Side-chain swaps in an antibody Fv against an ACT domain-containing protein

The target was an ACT domain-containing protein from Thermoproteota.

Target sequence: MAAQGIGIYVIEVSAFNGMDAIMRLSNMARRAKLEYRNISASFDGRVVRMRIEAVGEEKEVRWLAAKMERMPEVYAVAAKRLS

Starting Fv, numbered sequentially along each chain (H: heavy, L: light; target residues unprefixed): VH: QVQLQESGPGLVKPSETLSLTCTVSGGSISSGKDRWGWIRQPPGKGLEWIGSISHSGYTVYNPSLKSRVTISVDTSKNQFSLKMNSMTAADTAVYYCARAVLYLIPGPVIVFVHAFAYWGQGTLVTVSS VL: QSALTQPPSVSGAPGQRVAISCTGSSATIGDFNPVHWYQQLPRTAPKLLIYGNSNRPSGVPDRFSGSQSGTSASLVITGLQPEDEADYFCQSSEYLGLIQVFGTGTKVTVL

Folding the sequences together gives this model.
């Protein structure tokens, strides 16, 4: 059974500076206390949209989203629970 | 309180380039997560977003206008600008500059989103020979 | 280019309730695409009225409320006042906030 307080979440990020942004966002994700099921990205020129599926606590997801939002090249960040 | 004022010519000839400047007072462009946008409104019609820029120069444009629009920022003058090439009569509109403020929406988990909280008075640009 | 659809006009007598719909798609309205509303009085610039579906900026009366469900949003004005006669626009975004999309606009008339 899933641990109490553990859920599956999606985090979506839009950012400038393409691959450089992906590198820094990924490093932030690596430091979070989350298990990752899927990470995908799409590009339109130098703009990237990154989607992360994570397993863990809502508090950690909120921390990661807020951390990512503080990056200058990040335009938007959003997170919701899938299950 | 932050105030925005558009300036530039009110008349542009067909095929020529529109150049507008927005001067920001009561606040600074130089940092933060705000976005600085241009929106236009043809007389008697609705609003159309043209594009936005960050203080560091990152731009996003309306795809339908992207090929002829350039937005720039000059933080030392606390200004941002619009250039729009190849003007036609269909481009006659009131042009607004605006500040998009970043808001935190605490659900469903967390959402960070911009909304245009501050607007200039608007300037009418007529495209006519 | 996507647009959000609004009724062209709505009307009500003073004190009544009016509602303005804003219809989008899964690309423009949803959990990650909250809706904002703007009031535009005659010959003035738009003013932010509601942000993030239902939040009122300081100074906006509580007779204005917003909601979002599925791919649609609604602005409700209760206790309609003569000064509420204006154009109202919804706005959302595509691609997680990158592309801004305005609604077609609704004229509110106070009878």
């Amino acid at each position: 059974m899933a641990a109490q307080g553990i859920g599956i979440y999606v985090i979506e990020v839009s950012a400038f500076n393409g691959m450089d942004a992906i590198m820094r966002l990924s490093n932030m994700a690596r430091r979070a206390k989350l298990e990752y099921r899927n990470i995908s990205a799409s590009f339109d020129g130098r703009v990237v949209r990154m989607r992360i599926e994570a397993v863990g606590e809502e508090k950690e997801v909120r921390w990661l989203a807020a951390k990512m939002e503080r990056m200058p090249e990040v335009y938007a960040v959003a997170a919701k629970r899938l299950s | 309180q932050v105030q925005l004022q558009e300036s530039g010519p009110g008349l542009v000839k067909p095929s020529e380039t529109l150049s507008l400047t927005c001067t920001v007072s009561g606040g600074s462009i130089s940092s933060g997560k705000d976005r600085w946008g241009w929106i236009r409104q043809p007389p008697g019609k609705g609003l159309e977003w043209i594009g936005s820029i960050s203080h560091s120069g990152y731009t996003v444009y309306n795809p339908s206008l992207k090929s002829r629009v350039t937005i720039s920022v000059d933080t030392s003058k606390n200004q941002f600008s619009l250039k729009m090439n190849s003007m036609t009569a269909a481009d006659t509109a009131v042009y607004y500059c605006a500040r998009a403020v970043l808001y935190l929406i605490p659900g469903p988990v967390i959402v960070f989103v911009h909304a245009f909280a501050y607007w200039g008075q608007g300037t009418l640009v007529t495209v006519s020979s | 280019q996507s647009a959000l659809t609004q009724p062209p006009s709505v009307s009500g007598a003073p004190g009544q309730r009016v509602a303005i719909s804003c219809t989008g798609s899964s690309a423009t309205i949803g959990d990650f695409n909250p809706v904002h509303w703007y009031q535009q009085l005659p010959r003035t610039a738009p003013k932010l009225l509601i942000y993030g579906n239902s939040n009122r900026p300081s100074g906006v009366p509580d007779r204005f409320s917003g909601s979002q469900s599925g791919t649609s949003a609604s602005l409700v004005i209760t206790g309609l006042q003569p000064e509420d006669e204006a154009d109202y626009f919804c706005q959302s975004s595509e691609y997680l906030g990158l592309i801004q999309v305005f609604g077609t606009g609704t004229k509110v008339t106070v009878l």

All structures and binding effects described here were computed predictions, not measurements.

The first variant combined H:Y58R, H:V109I and L:D31S. H:Y58 had rested against F16, N17 and E73, hydrogen-bonding to N17. H:V109 had touched Y9, E58, A79 and K80, and L:D31 had formed a salt bridge with K80. Set against the starting Fv, the variant was predicted to bind far more weakly. No reliable complex emerged, although losing both an aromatic ring and a charge pair was a plausible cause.

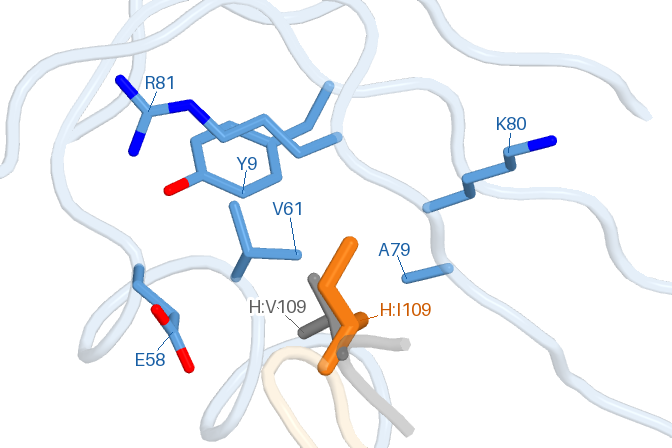
H:V109I near Y9, E58, A79 and K80, with the old side chain gray, the new one orange and target residues blue. These views use one predicted model apiece and draw its polar contacts as dashes; the text counts only contacts that most of the models share.

H:K33V, H:Y58L and L:G97F followed. H:K33 had hydrogen-bonded to the backbone of E69, M71 and V74, H:Y58 had covered F16, and the L:G97 backbone had bonded to Y75. The predicted outcome was much looser binding, again without a trustworthy pose. Valine could not have supplied the lysine's hydrogen bonds, but no swap was isolated.

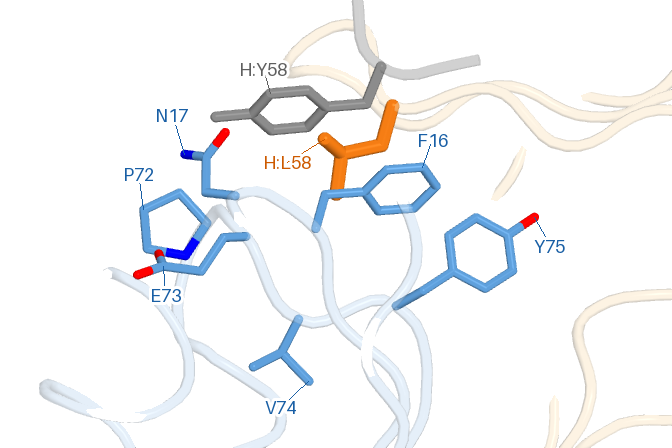
H:Y58L beside F16, N17 and E73.

H:Y58N, H:L102T and L:F32L altered the tyrosine over F16, a leucine against helix residue E69, and a ring spanning strand residues V10, E12 and A78 to K80. Introduced into the starting Fv, they produced a large predicted loss in binding. H:N58 retained only F16, H:T102 scarcely reached E69, and L:L32 kept only E12 and A78. The smaller side chains probably left too much surface uncovered.

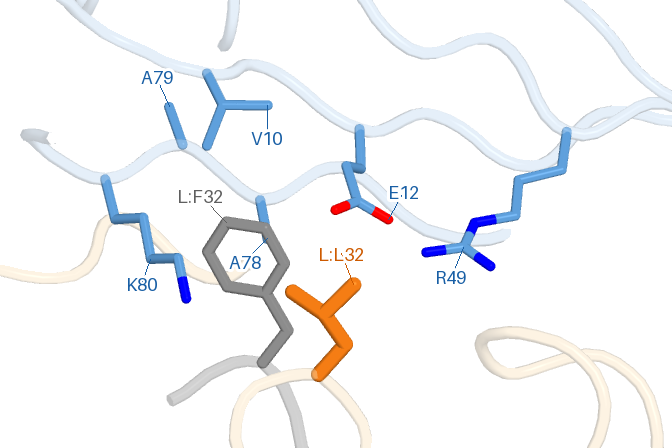
L:F32L near V10, E12, A78 and K80.

In the variant with H:T59N, L:Y95V and L:L96I, H:T59 had grazed F16 and L:Y95 had leaned on R49. L:L96 had lain across E12, V13, S14 and A76, with a backbone hydrogen bond to S14. In the model, these swaps seemed to diminish affinity. H:N59 gained a backbone bond to Y75, L:V95 still met R49, and L:I96 added V77 and A78. Elsewhere, H:K33 lost its bonds to E69 and M71, which may have outweighed those additions.

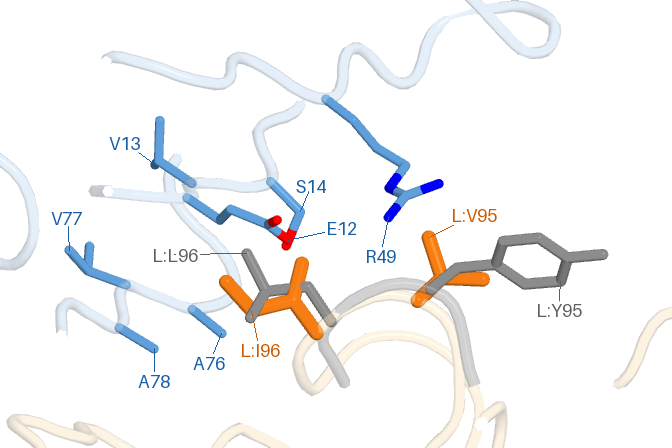
L:L96I and L:Y95V near E12, S14, R49 and A76.

H:I110F and H:F112Y were paired with L:Y95G, which removed the ring against R49. H:I110 had touched R62, and H:F112 had touched A66, E69 and V77. Their backbones had hydrogen-bonded to A79 and V77, respectively. The sequence containing these swaps was predicted to bind more tightly and became the working design. Both backbone bonds survived, H:F110 added V61, and H:Y112 reached A65 in place of its side-chain contact with V77. L:G95 made little contact. The rings probably covered the helix better while the CDR-H3 backbone stayed paired with the adjacent strand.

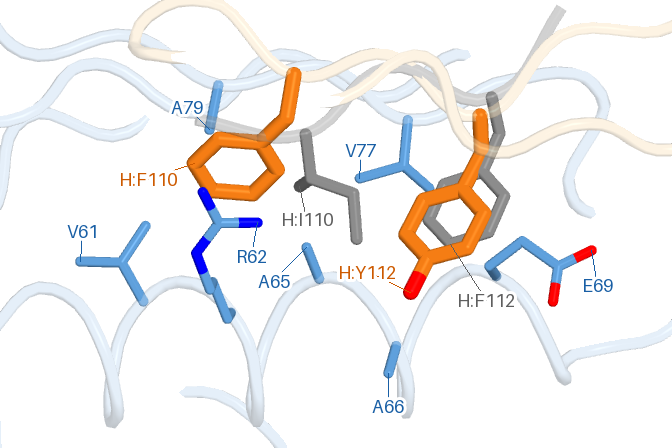
H:F112Y and H:I110F near V61, R62, A65, A66 and E69.

H:Y112F, L:F32I and L:L96T changed the tyrosine on A65, A66 and E69, the ring over E12 and A78 to K80, and the leucine beside S14. Compared with the working design, predicted binding was greatly inferior. No dependable pose was obtained. Isoleucine and threonine branch close to the backbone and may have fitted the strand surface poorly.

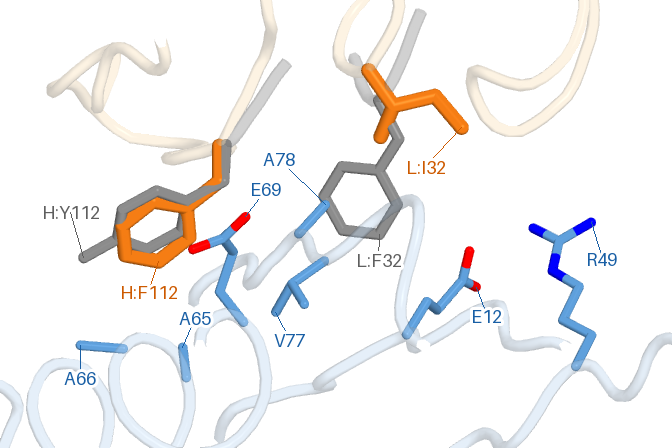
H:Y112F and L:F32I near E12, A65, A66, E69 and A78.

H:F110V, L:F32H and L:G97M replaced the ring on V61, R62 and A79, the ring over A78, and a glycine now only skirting Y75 and A76. The calculation pointed to much looser binding. H:V110 kept just its backbone bond, L:H32 had no stable contact, and the L:D31 salt bridge disappeared. L:M97 reached A76, apparently too little to offset the lost hydrophobic packing.

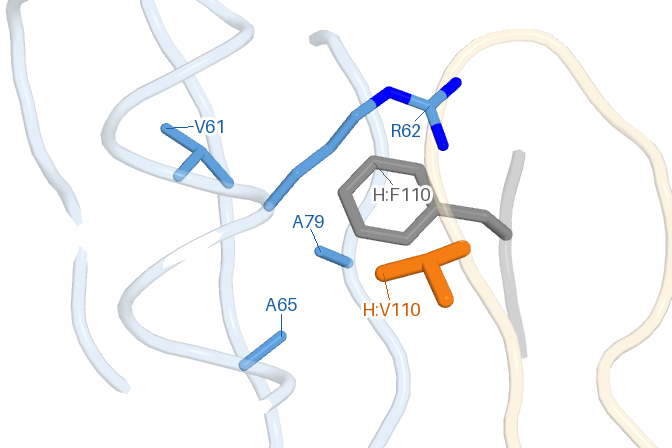
H:F110V near V61, R62, A65 and A79.

H:L102I, H:F110Y and L:F32M varied the residues against E69, against V61 and R62, and over A78 to K80. Placed in the working design, they produced a predicted loss in binding. H:I102 and L:M32 preserved their predecessors' contacts. H:Y110 gained A65 but no longer packed against V61 or A79, and the H:G107 backbone bond to R62 was lost. A hydroxyl may have been unwelcome in this largely nonpolar spot.

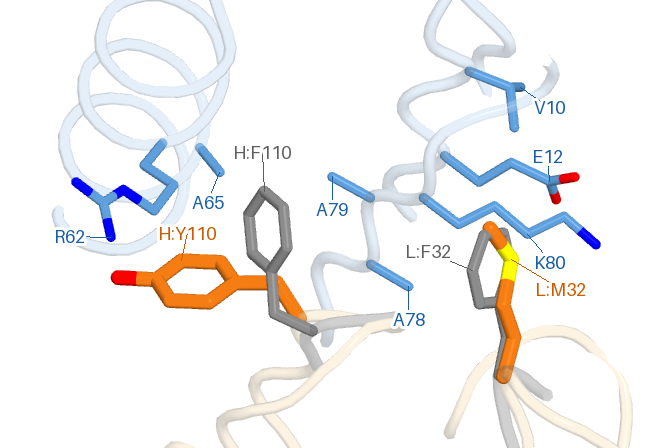
H:F110Y and L:F32M near E12, R62, A65, A78 and A79.

H:P108Q, H:V109R and L:L96R replaced a proline at the margin of A79 to R81, a valine now touching only K80, and the leucine spanning E12 to S14 and A76. They appeared to lower the modelled affinity. H:Q108 and H:R109 found no new partners. L:R96 formed a salt bridge with E12, but gave up the S14 bond and lay close to R49. Like-charge repulsion and lost packing probably outweighed the new pair.

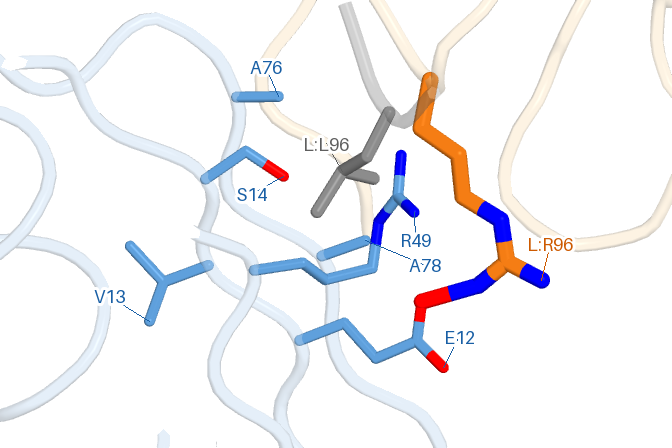
L:L96R near E12, S14 and R49.

H:L102R, H:V109P and H:V113D changed the leucine against E69, the valine against K80, and a valine without lasting target contact. This sequence was predicted to bind more tightly and became the working design. H:R102 kept the packing against E69 and added a salt bridge, H:P109 still touched K80, and H:D113 brushed A76. The charge pair was the most evident explanation, though proline may also have stiffened the loop.

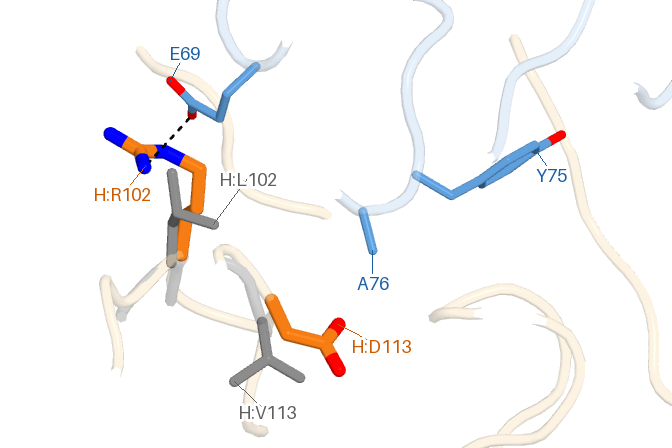
H:L102R and H:V113D near E69, Y75 and A76.

H:Y58R and H:Y112F were revisited alongside L:D31R. H:Y58 had contacted F16, N17, P72 and E73, H:Y112 had covered A65, A66 and E69, and L:D31 had paired with K80. Against the working design, computed binding was far weaker. H:R58 retained only F16, and H:F112 lost A65. L:R31 left K80 for a salt bridge with E12, where it bonded to the backbone of R49 but also approached its positive charge. Reduced aromatic coverage and the reversed charge could both have contributed.

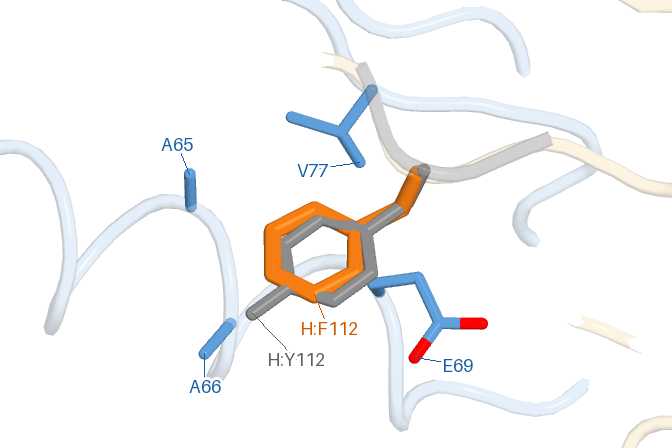
H:Y112F near A65, A66, E69 and V77.

H:V111I, L:D31E and L:F32Y altered a valine on A78, the aspartate paired with K80, and the ring over E12 and A78 to K80. The predicted result was tighter binding, and all three swaps entered the working design. H:I111 stayed on A78 and L:E31 kept the salt bridge, while L:Y32 packed against A78 alone. H:S56 gained P72, H:D113 settled against A76 and L:L96 reached R49, but several hydrogen bonds were lost. The contacts did not clearly explain the gain.

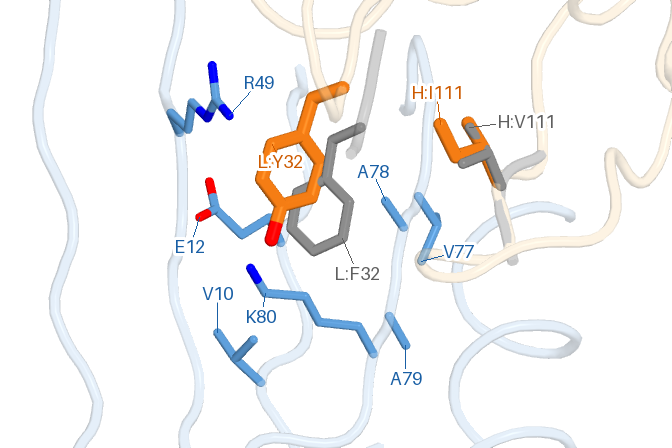
L:F32Y and H:V111I near E12, A78 and K80.

H:T59S, H:I111D and L:G95Q replaced a threonine barely reaching Y75, the isoleucine on A78, and the glycine near S14 and R49. Added to the working design, they produced a steep fall in predicted binding. H:S59 only grazed F16, and L:Q95 found no steady partner. H:D111 remained on A78, where placing a carboxylate against a methyl group probably cost hydration without providing a charge partner.

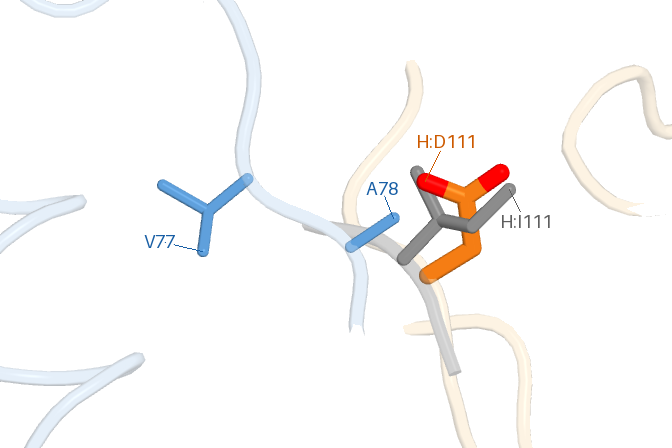
H:I111D beside V77 and A78.

In the variant with H:K33A, L:Y32P and L:G95D, H:K33 had by now formed a salt bridge with E69 while lying against R70. L:Y32 had rested on A78, and L:G95 had barely met R49. The swaps seemed to reduce predicted affinity sharply. H:A33 and L:P32 hardly touched the target. L:D95 formed a salt bridge with R49, which apparently could not replace the lysine and the ring.

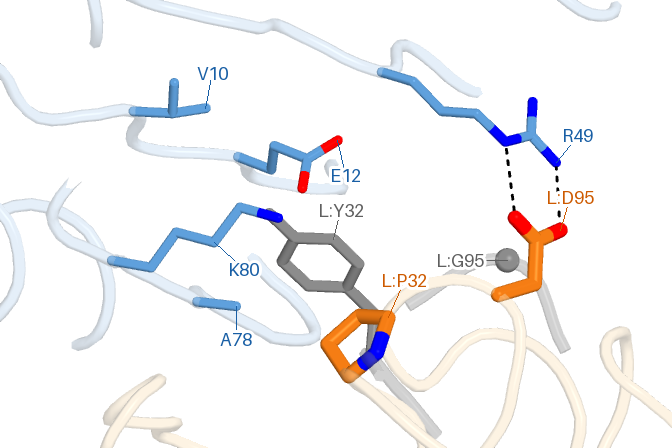
L:Y32P and L:G95D near E12, R49, A78 and K80.

H:Y58K, H:F110W and L:L98F changed the tyrosine over F16, N17, P72 and E73, the ring on V61, R62, A65 and A79, and a leucine against V47 and Y75. The resulting sequence was predicted to bind more loosely. H:K58 kept only F16, and L:F98 matched the leucine's contacts. H:W110 extended to Y9, E58 and K80 but left A65. Loss of the tyrosine may have dominated, so the tryptophan's own effect remained uncertain.

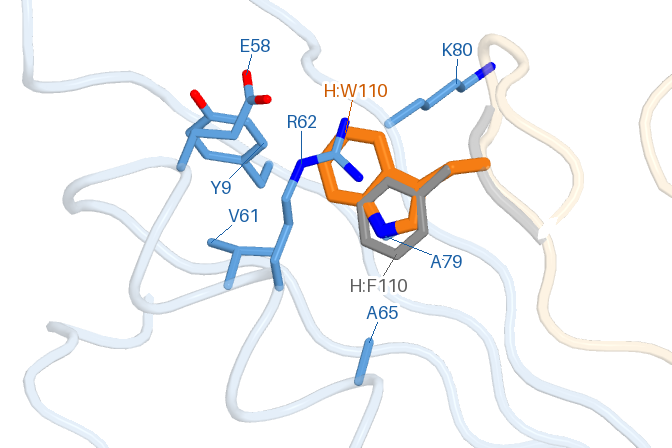
H:F110W near Y9, E58, V61, R62 and K80.

The best design overall carried H:L102R, H:V109P, H:I110F, H:V111I, H:F112Y, H:V113D, L:D31E, L:F32Y and L:Y95G. Its interface was modelled with confidence, and it was predicted to bind far better than the starting Fv.

Final Fv: VH: QVQLQESGPGLVKPSETLSLTCTVSGGSISSGKDRWGWIRQPPGKGLEWIGSISHSGYTVYNPSLKSRVTISVDTSKNQFSLKMNSMTAADTAVYYCARAVRYLIPGPPFIYDHAFAYWGQGTLVTVSS VL: QSALTQPPSVSGAPGQRVAISCTGSSATIGEYNPVHWYQQLPRTAPKLLIYGNSNRPSGVPDRFSGSQSGTSASLVITGLQPEDEADYFCQSSEGLGLIQVFGTGTKVTVL

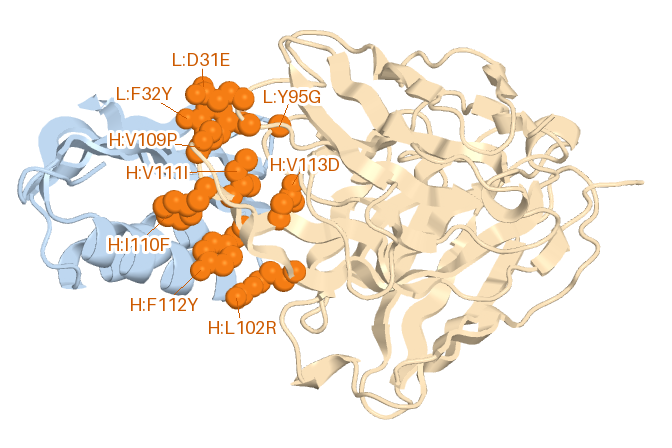
The whole final complex, with the target pale blue, the binder pale orange and side chains that differ from the start as orange spheres.

Because swaps were always grouped, the preferences at individual positions remained inferences. The predictions favored a CDR-H3 whose backbone paired with V77 and A79, with H:F110 and H:Y112 covering the helix and a nonpolar H:111 on A78. They favored positive side chains at H:33 and H:102 for E69, and an acidic one at L:31 for K80. They also favored tyrosine at H:58 over F16, P72 and E73, phenylalanine or tyrosine at L:32 by A78, leucine at L:96 across E12 to S14, and glycine at L:95 and L:97.

The changes to avoid, on these predictions, were replacing H:Y58 or H:K33, shrinking H:F110, removing the six-membered ring at L:32, and putting a charge against A78. Arginines that reached E12 while approaching R49 also appeared only in variants with weaker predicted binding. New contacts or salt bridges did not make up for losses at the established anchors.